RidA family proteins are a widespread group best known for clearing reactive enamines and imines, and the target here was a bacterial member. The chosen site was chemically mixed. One helix offered charged residues (D9, R12, D16) beside small or greasy ones (G13, A14, A17, F18). Around it lay loops carrying F20, I36, T38, G42, A114 and V115, with the acidic E121 on a nearby strand. A binder therefore had to bury hydrophobic surface while still answering the charges and polar backbone around it.

Target sequence: MSRDIILPDSSRGAYDAFHFAPGVRVGDLVVLSGQIGTTASGQIPKDAAEEFRNAWNAVGAVLNAAGLNFDAIVEYTTFHVGLREHLATFMKVRDEFIQEPWPAWTAIGVSELAVPGARVEIRVMAKRGASLRGDT

The starting binder was a nanobody, numbered here sequentially along the chain.

Starting nanobody: QVKLQQSGGGLVQPGGSLRLSCAASESISSINAMGWYRQAPGNQRELVATILSSGKIHYADSVKGRFTISRDNAKNTVYLQMNNLEPGDTAVYYCNLIEFITYKGGKNYWGQGTQVTVSS

All structures were modelled and all binding effects computed; nothing was measured.

In the starting model, the nanobody's F100 and Y103 covered the target's F18 and its neighbours. K56 formed a salt bridge with the target's D16, and K104 formed another with E121. Framework residues Y37 and L47 hydrogen-bonded to D9, Y37 through its side chain and L47 through its backbone. This design was the first template.

## I31→L + G105→P

This double mutant brought a predicted loss, so the template stayed as it was. I31, in CDR1, rested against the target's F18, and leucine kept that contact. G105, in CDR3, had only grazed V115; proline touched A14 instead. Proline is rigid where glycine is flexible, which may have suited this loop poorly, but the two mutations were not separated.

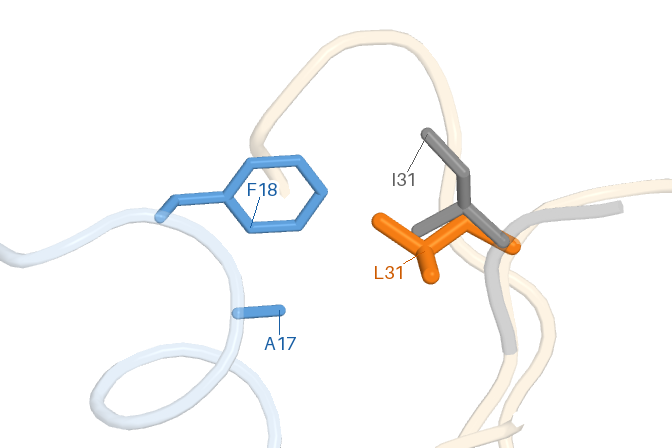
The I31→L mutation, with the old side chain in gray, the new one in orange and the target's A17 and F18 in blue. In every panel, a dashed line is a polar contact in that particular model; the description keeps to bonds found in a majority of the models.

## H58→Y + K107→L

Computed binding went down sharply, and the template was kept. H58, in CDR2, had lain against the target's R12, while K107, in CDR3, made only slight contact with S41. The mutant's model gave no reliable placement for either new side chain, so the contacts could not say which mutation did the harm. One possibility is that swapping a charged lysine for a greasy leucine was costly.

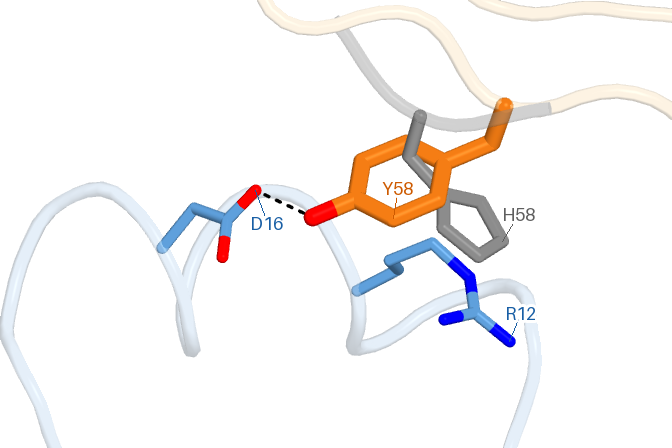
The H58→Y mutation near the target's R12 and D16.

## A33→V + H58→Y

The predicted effect was positive, and this mutant became the new template. A33, in CDR1, had only brushed the target's G13; the larger valine made a proper contact there. At position 58, tyrosine lay against R12 as histidine had. Both mutations added nonpolar or aromatic surface, a plausible source of the gain, though their shares could not be divided. Since H58→Y was tolerated here, K107→L looked the likelier culprit in the previous mutant.

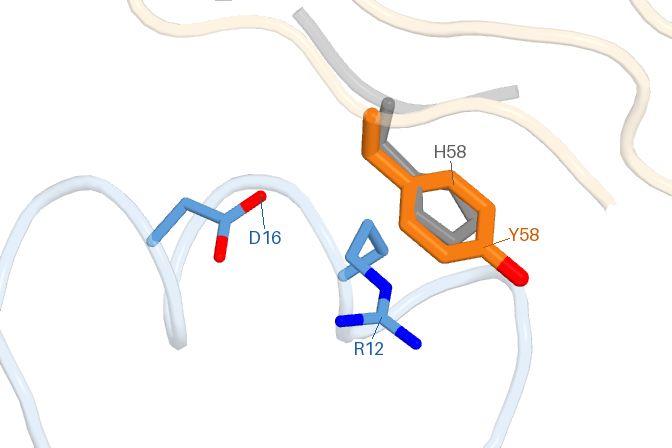
The H58→Y mutation near the target's R12 and D16.

## I98→L + Y103→T

This mutant scored far below the template in the predictions and was dropped. The template's Y103, in CDR3, covered the target's F18, F20 and A114, whereas I98 only skimmed S10. No trustworthy position emerged for either replacement. Threonine has no aromatic ring to set against two phenylalanines, which may explain much of the loss, although I98→L was changed at the same time.

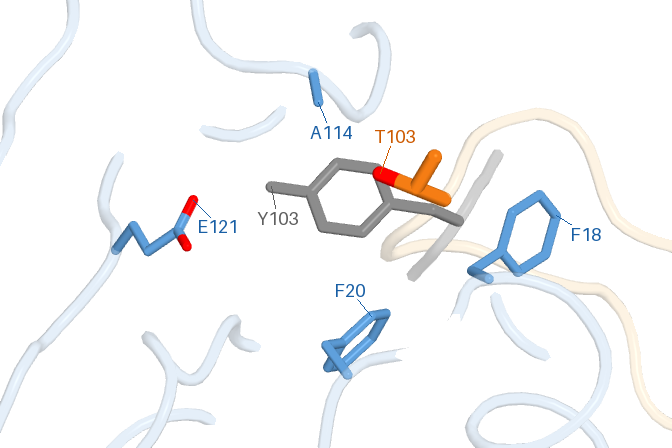
The Y103→T mutation near the target's F18, F20, A114 and E121.

## Y103→W

On its own, this mutation gave a predicted loss, and the template stood. Tryptophan touched the same three target residues as tyrosine: F18, F20 and A114. The contact list therefore did not explain the result. Tryptophan's greater bulk may have fitted less comfortably.

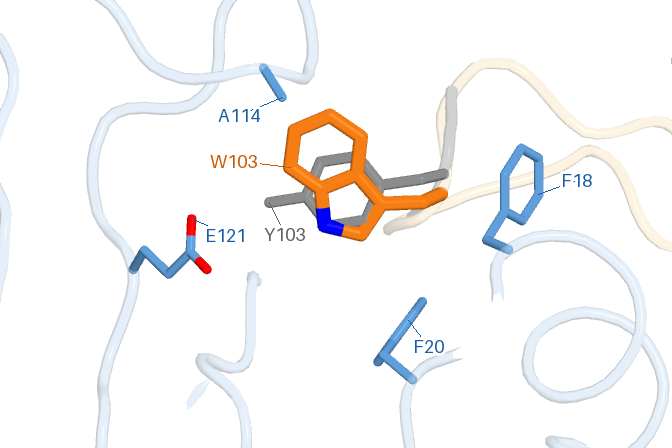
The Y103→W mutation near the target's F18, F20, A114 and E121.

## G105→I

Computed binding went down, so glycine stayed in the template. G105 had barely met the target's I36 and V115. Isoleucine made fuller contact with both and also reached T38 and G42. More contact did not mean a better prediction here. A possible reason is that a purely greasy side chain gave nothing back to the polar parts of this patch.

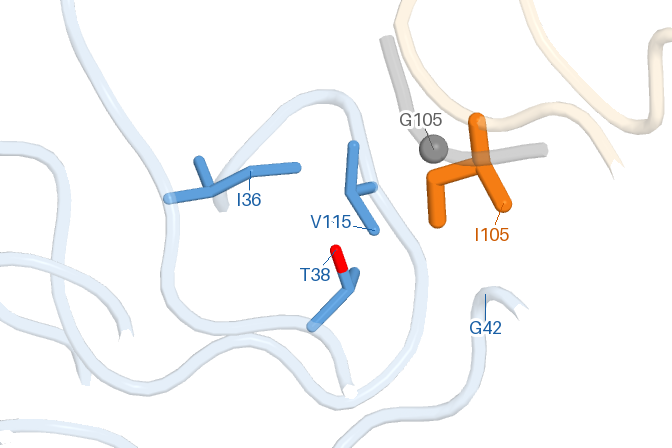
The G105→I mutation near the target's I36, T38, G42 and V115.

## I101→V + T102→Y

A large predicted loss followed, and the template did not change. In CDR3, I101 lightly touched the target's G42 and P116, while its neighbor T102 sat against A114. Neither new side chain could be placed with confidence. Tyrosine is much larger than threonine and may have been too big for its spot, but the paired change left the cause open.

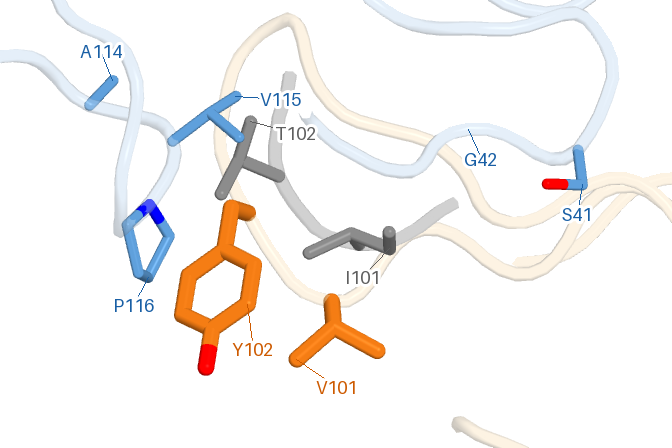
The I101→V and T102→Y mutations near the target's S41, G42, A114, V115 and P116.

## T50→S + K104→G

The predicted effect was strongly negative, and the mutant was set aside. The template's K104 reached across to the target with a salt bridge to E121, a side-chain hydrogen bond to the backbone of G34, and contact with I36. Glycine, having no side chain, kept only faint contact with I36 and V115. In CDR2, T50→S also gave up a slight touch on D16, and the whole binding pose shifted. Losing the lysine's charge was the likeliest reason, though T50→S could have contributed.

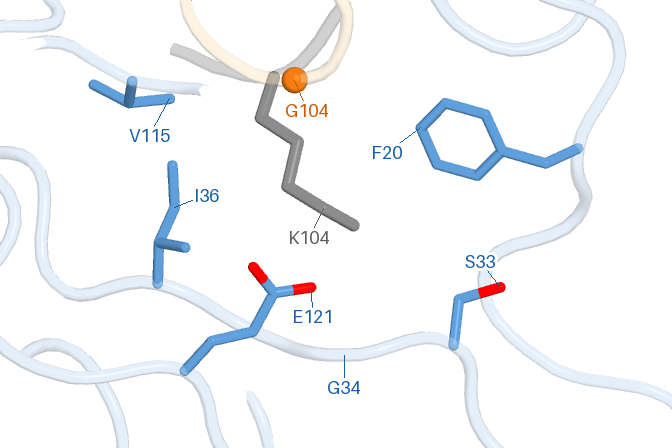
The K104→G mutation near the target's F20, S33, G34, I36, V115 and E121.

## Y58→E + G105→P

This mutant fell far below the template in predicted binding, and the template was retained. Y58 had been resting on the target's R12, and G105 had only light contact with I36 and V115. The model offered no dependable pose for the mutant, so what glutamate or proline did at the interface remained unknown. Glutamate's charge is opposite to arginine's, so charge alone would not have predicted the loss.

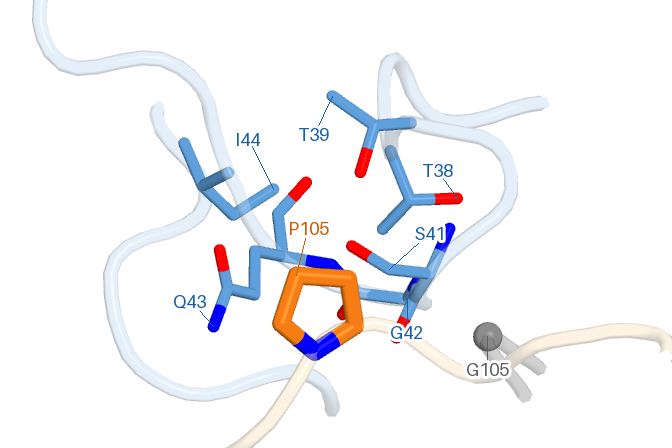
The G105→P mutation, laid onto the earlier design's pose, near the target's T38, T39, S41, G42, Q43 and I44.

## F100→L + T102→R

Computed binding dropped steeply, and neither mutation was carried forward. The template's F100 was a central CDR3 contact, touching the target's G13, A14 and F18; T102 lay against A114. The new side chains had no reliable positions. Leucine lacks phenylalanine's aromatic ring, and arginine brought a bulky charge beside a small, nonpolar alanine. Either could have hurt, and this mutant could not tell them apart.

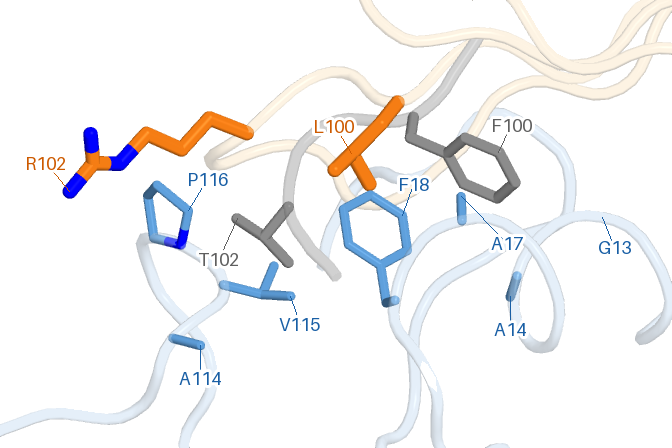
The F100→L and T102→R mutations, laid onto the earlier design's pose, near the target's G13, A14, A17, F18, A114, V115 and P116.

## L52→I + Y103→W

The outcome was a large predicted loss, leaving the template in place. L52, in CDR2, touched the target's D16 and A17, and isoleucine still did. W103 likewise kept tyrosine's contacts with F18, F20 and A114. The contacts thus gave no explanation. Y103→W alone had cost less, which suggests that L52→I added to the damage, perhaps through its different, branched shape.

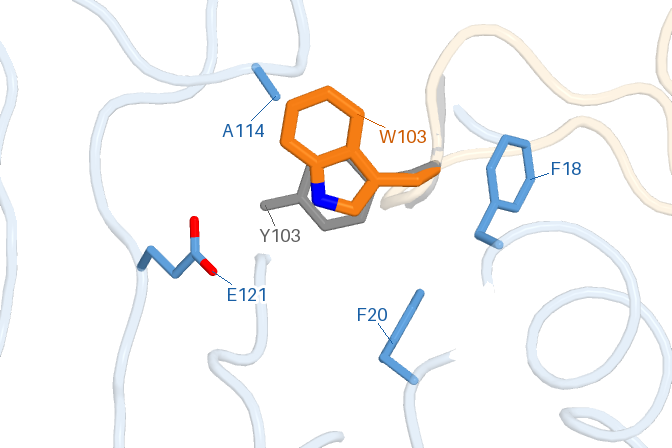
The Y103→W mutation near the target's F18, F20, A114 and E121.

## T102→M

Tested alone, this mutation scored below the template in the predictions, so threonine remained. T102 touched the target's A114; methionine held that contact and added V115. As with isoleucine at position 105, extra greasy contact brought no predicted benefit. Methionine's long, flexible side chain may have been costly to hold in place.

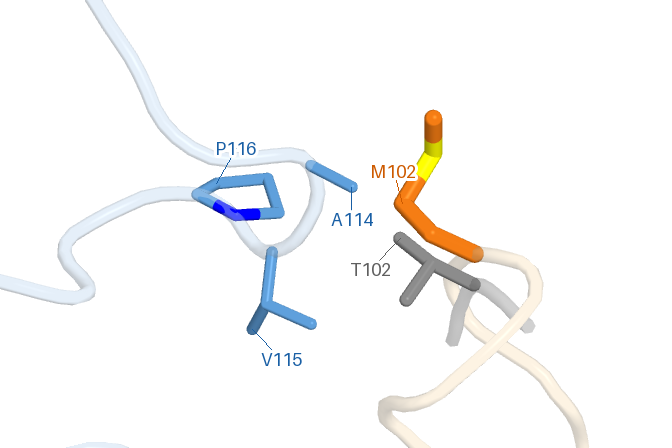
The T102→M mutation near the target's A114, V115 and P116.

## Y103→S

This single mutation produced a predicted loss, and the template kept its tyrosine. Y103 had spanned the target's F18, F20 and A114, but serine touched F18 alone. The small, polar side chain probably left too much of this hydrophobic patch uncovered.

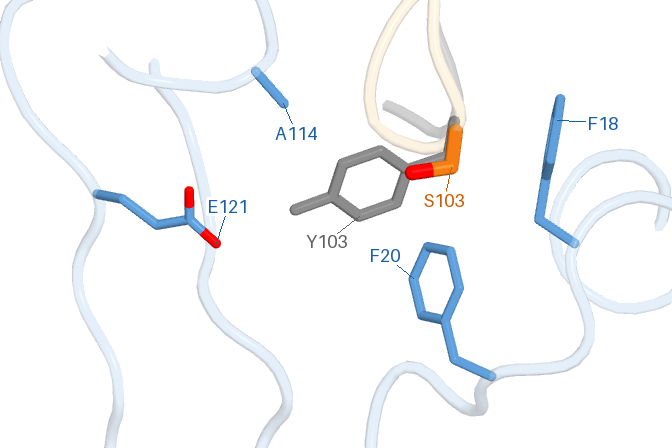
The Y103→S mutation near the target's F18, F20, A114 and E121.

## G105→N

Here came a predicted gain, and the mutant became the new template. Where G105 had scarcely touched the target's I36 and V115, asparagine rested against T38, G42 and V115, and its side chain hydrogen-bonded to the backbone of G42. The neighboring K104 also gained contact with V115. Isoleucine had reached much the same residues without success, so the polar bond was the likely difference.

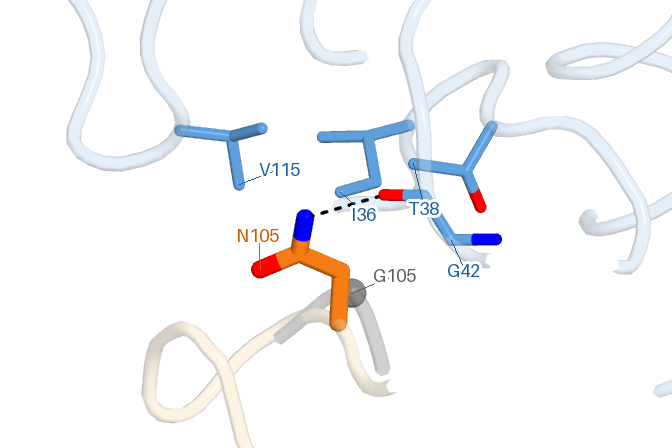
The G105→N mutation near the target's I36, T38, G42 and V115.

## Y103→F

The predicted effect was about neutral, and the template was left unchanged. Phenylalanine kept all of tyrosine's contacts with the target's F18, F20 and A114. The two side chains differ only by a hydroxyl group, which therefore seemed to matter little; the aromatic ring appeared to do the work.

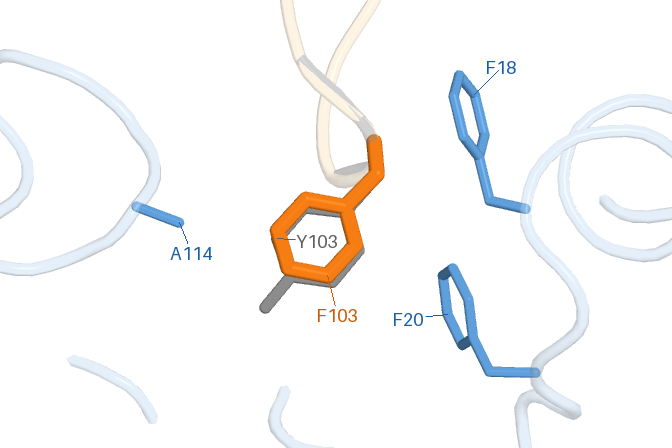
The Y103→F mutation near the target's F18, F20 and A114.

## I101→F

Predicted binding fell a long way, and I101 stayed. In the template it made only light contact with the target's G42 and Q43. The model found no confident place for phenylalanine, so the contacts could not explain the drop. The larger aromatic side chain may simply have been too bulky.

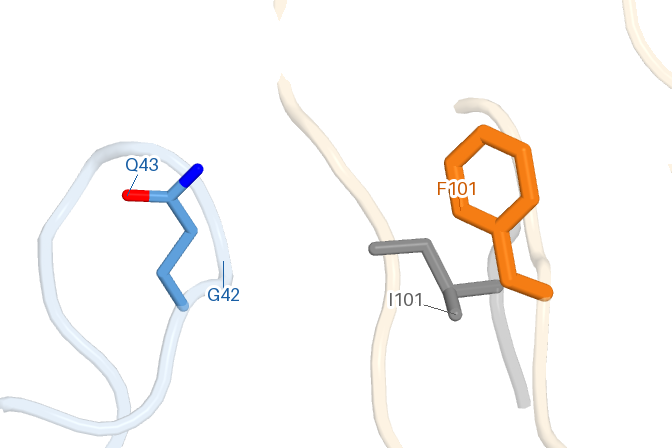
The I101→F mutation near the target's G42 and Q43.

## The final design

The best design overall was the template set by G105→N, which also carried A33→V and H58→Y. Its predicted gain over the starting nanobody was large, and its modelled interface was confident.

Final nanobody: QVKLQQSGGGLVQPGGSLRLSCAASESISSINVMGWYRQAPGNQRELVATILSSGKIYYADSVKGRFTISRDNAKNTVYLQMNNLEPGDTAVYYCNLIEFITYKNGKNYWGQGTQVTVSS

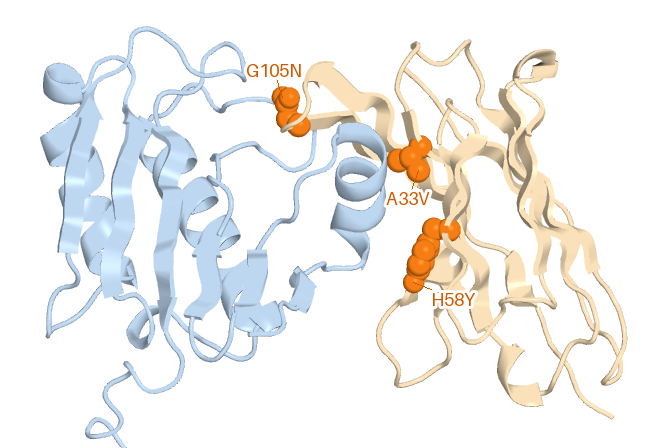
The whole final complex, with the target in pale blue, the binder in pale orange and the side chains that differ from the start shown as orange spheres.

## What this target wants from a binder

The predictions favor an aromatic residue at binder position 103, facing the target's F18, F20 and A114. Tyrosine and phenylalanine scored alike, while tryptophan and serine fell short, as did threonine in a double mutant. F100 and L52 are also best kept, though the evidence comes only from paired mutations.

Charge matters at the edges. K104 answers E121, and removing it went with a large predicted loss, albeit alongside T50→S. K56 pairs with D16, and Y37 and L47 hydrogen-bond to D9; these three were never varied, so their importance is inferred from the model alone.

Position 105 favors a side chain that can hydrogen-bond to the backbone of G42. Asparagine did so, isoleucine offered only greasy contact, and proline appeared only in losing pairs. Valine at 33, against G13, and tyrosine at 58, against R12, were favored together.

The predictions advise against bulk at 101 and 102: phenylalanine at 101 and methionine at 102 both lost on their own. The broader lesson is that more contact is not always better. On this site, a well-matched side chain counted for more than a larger one.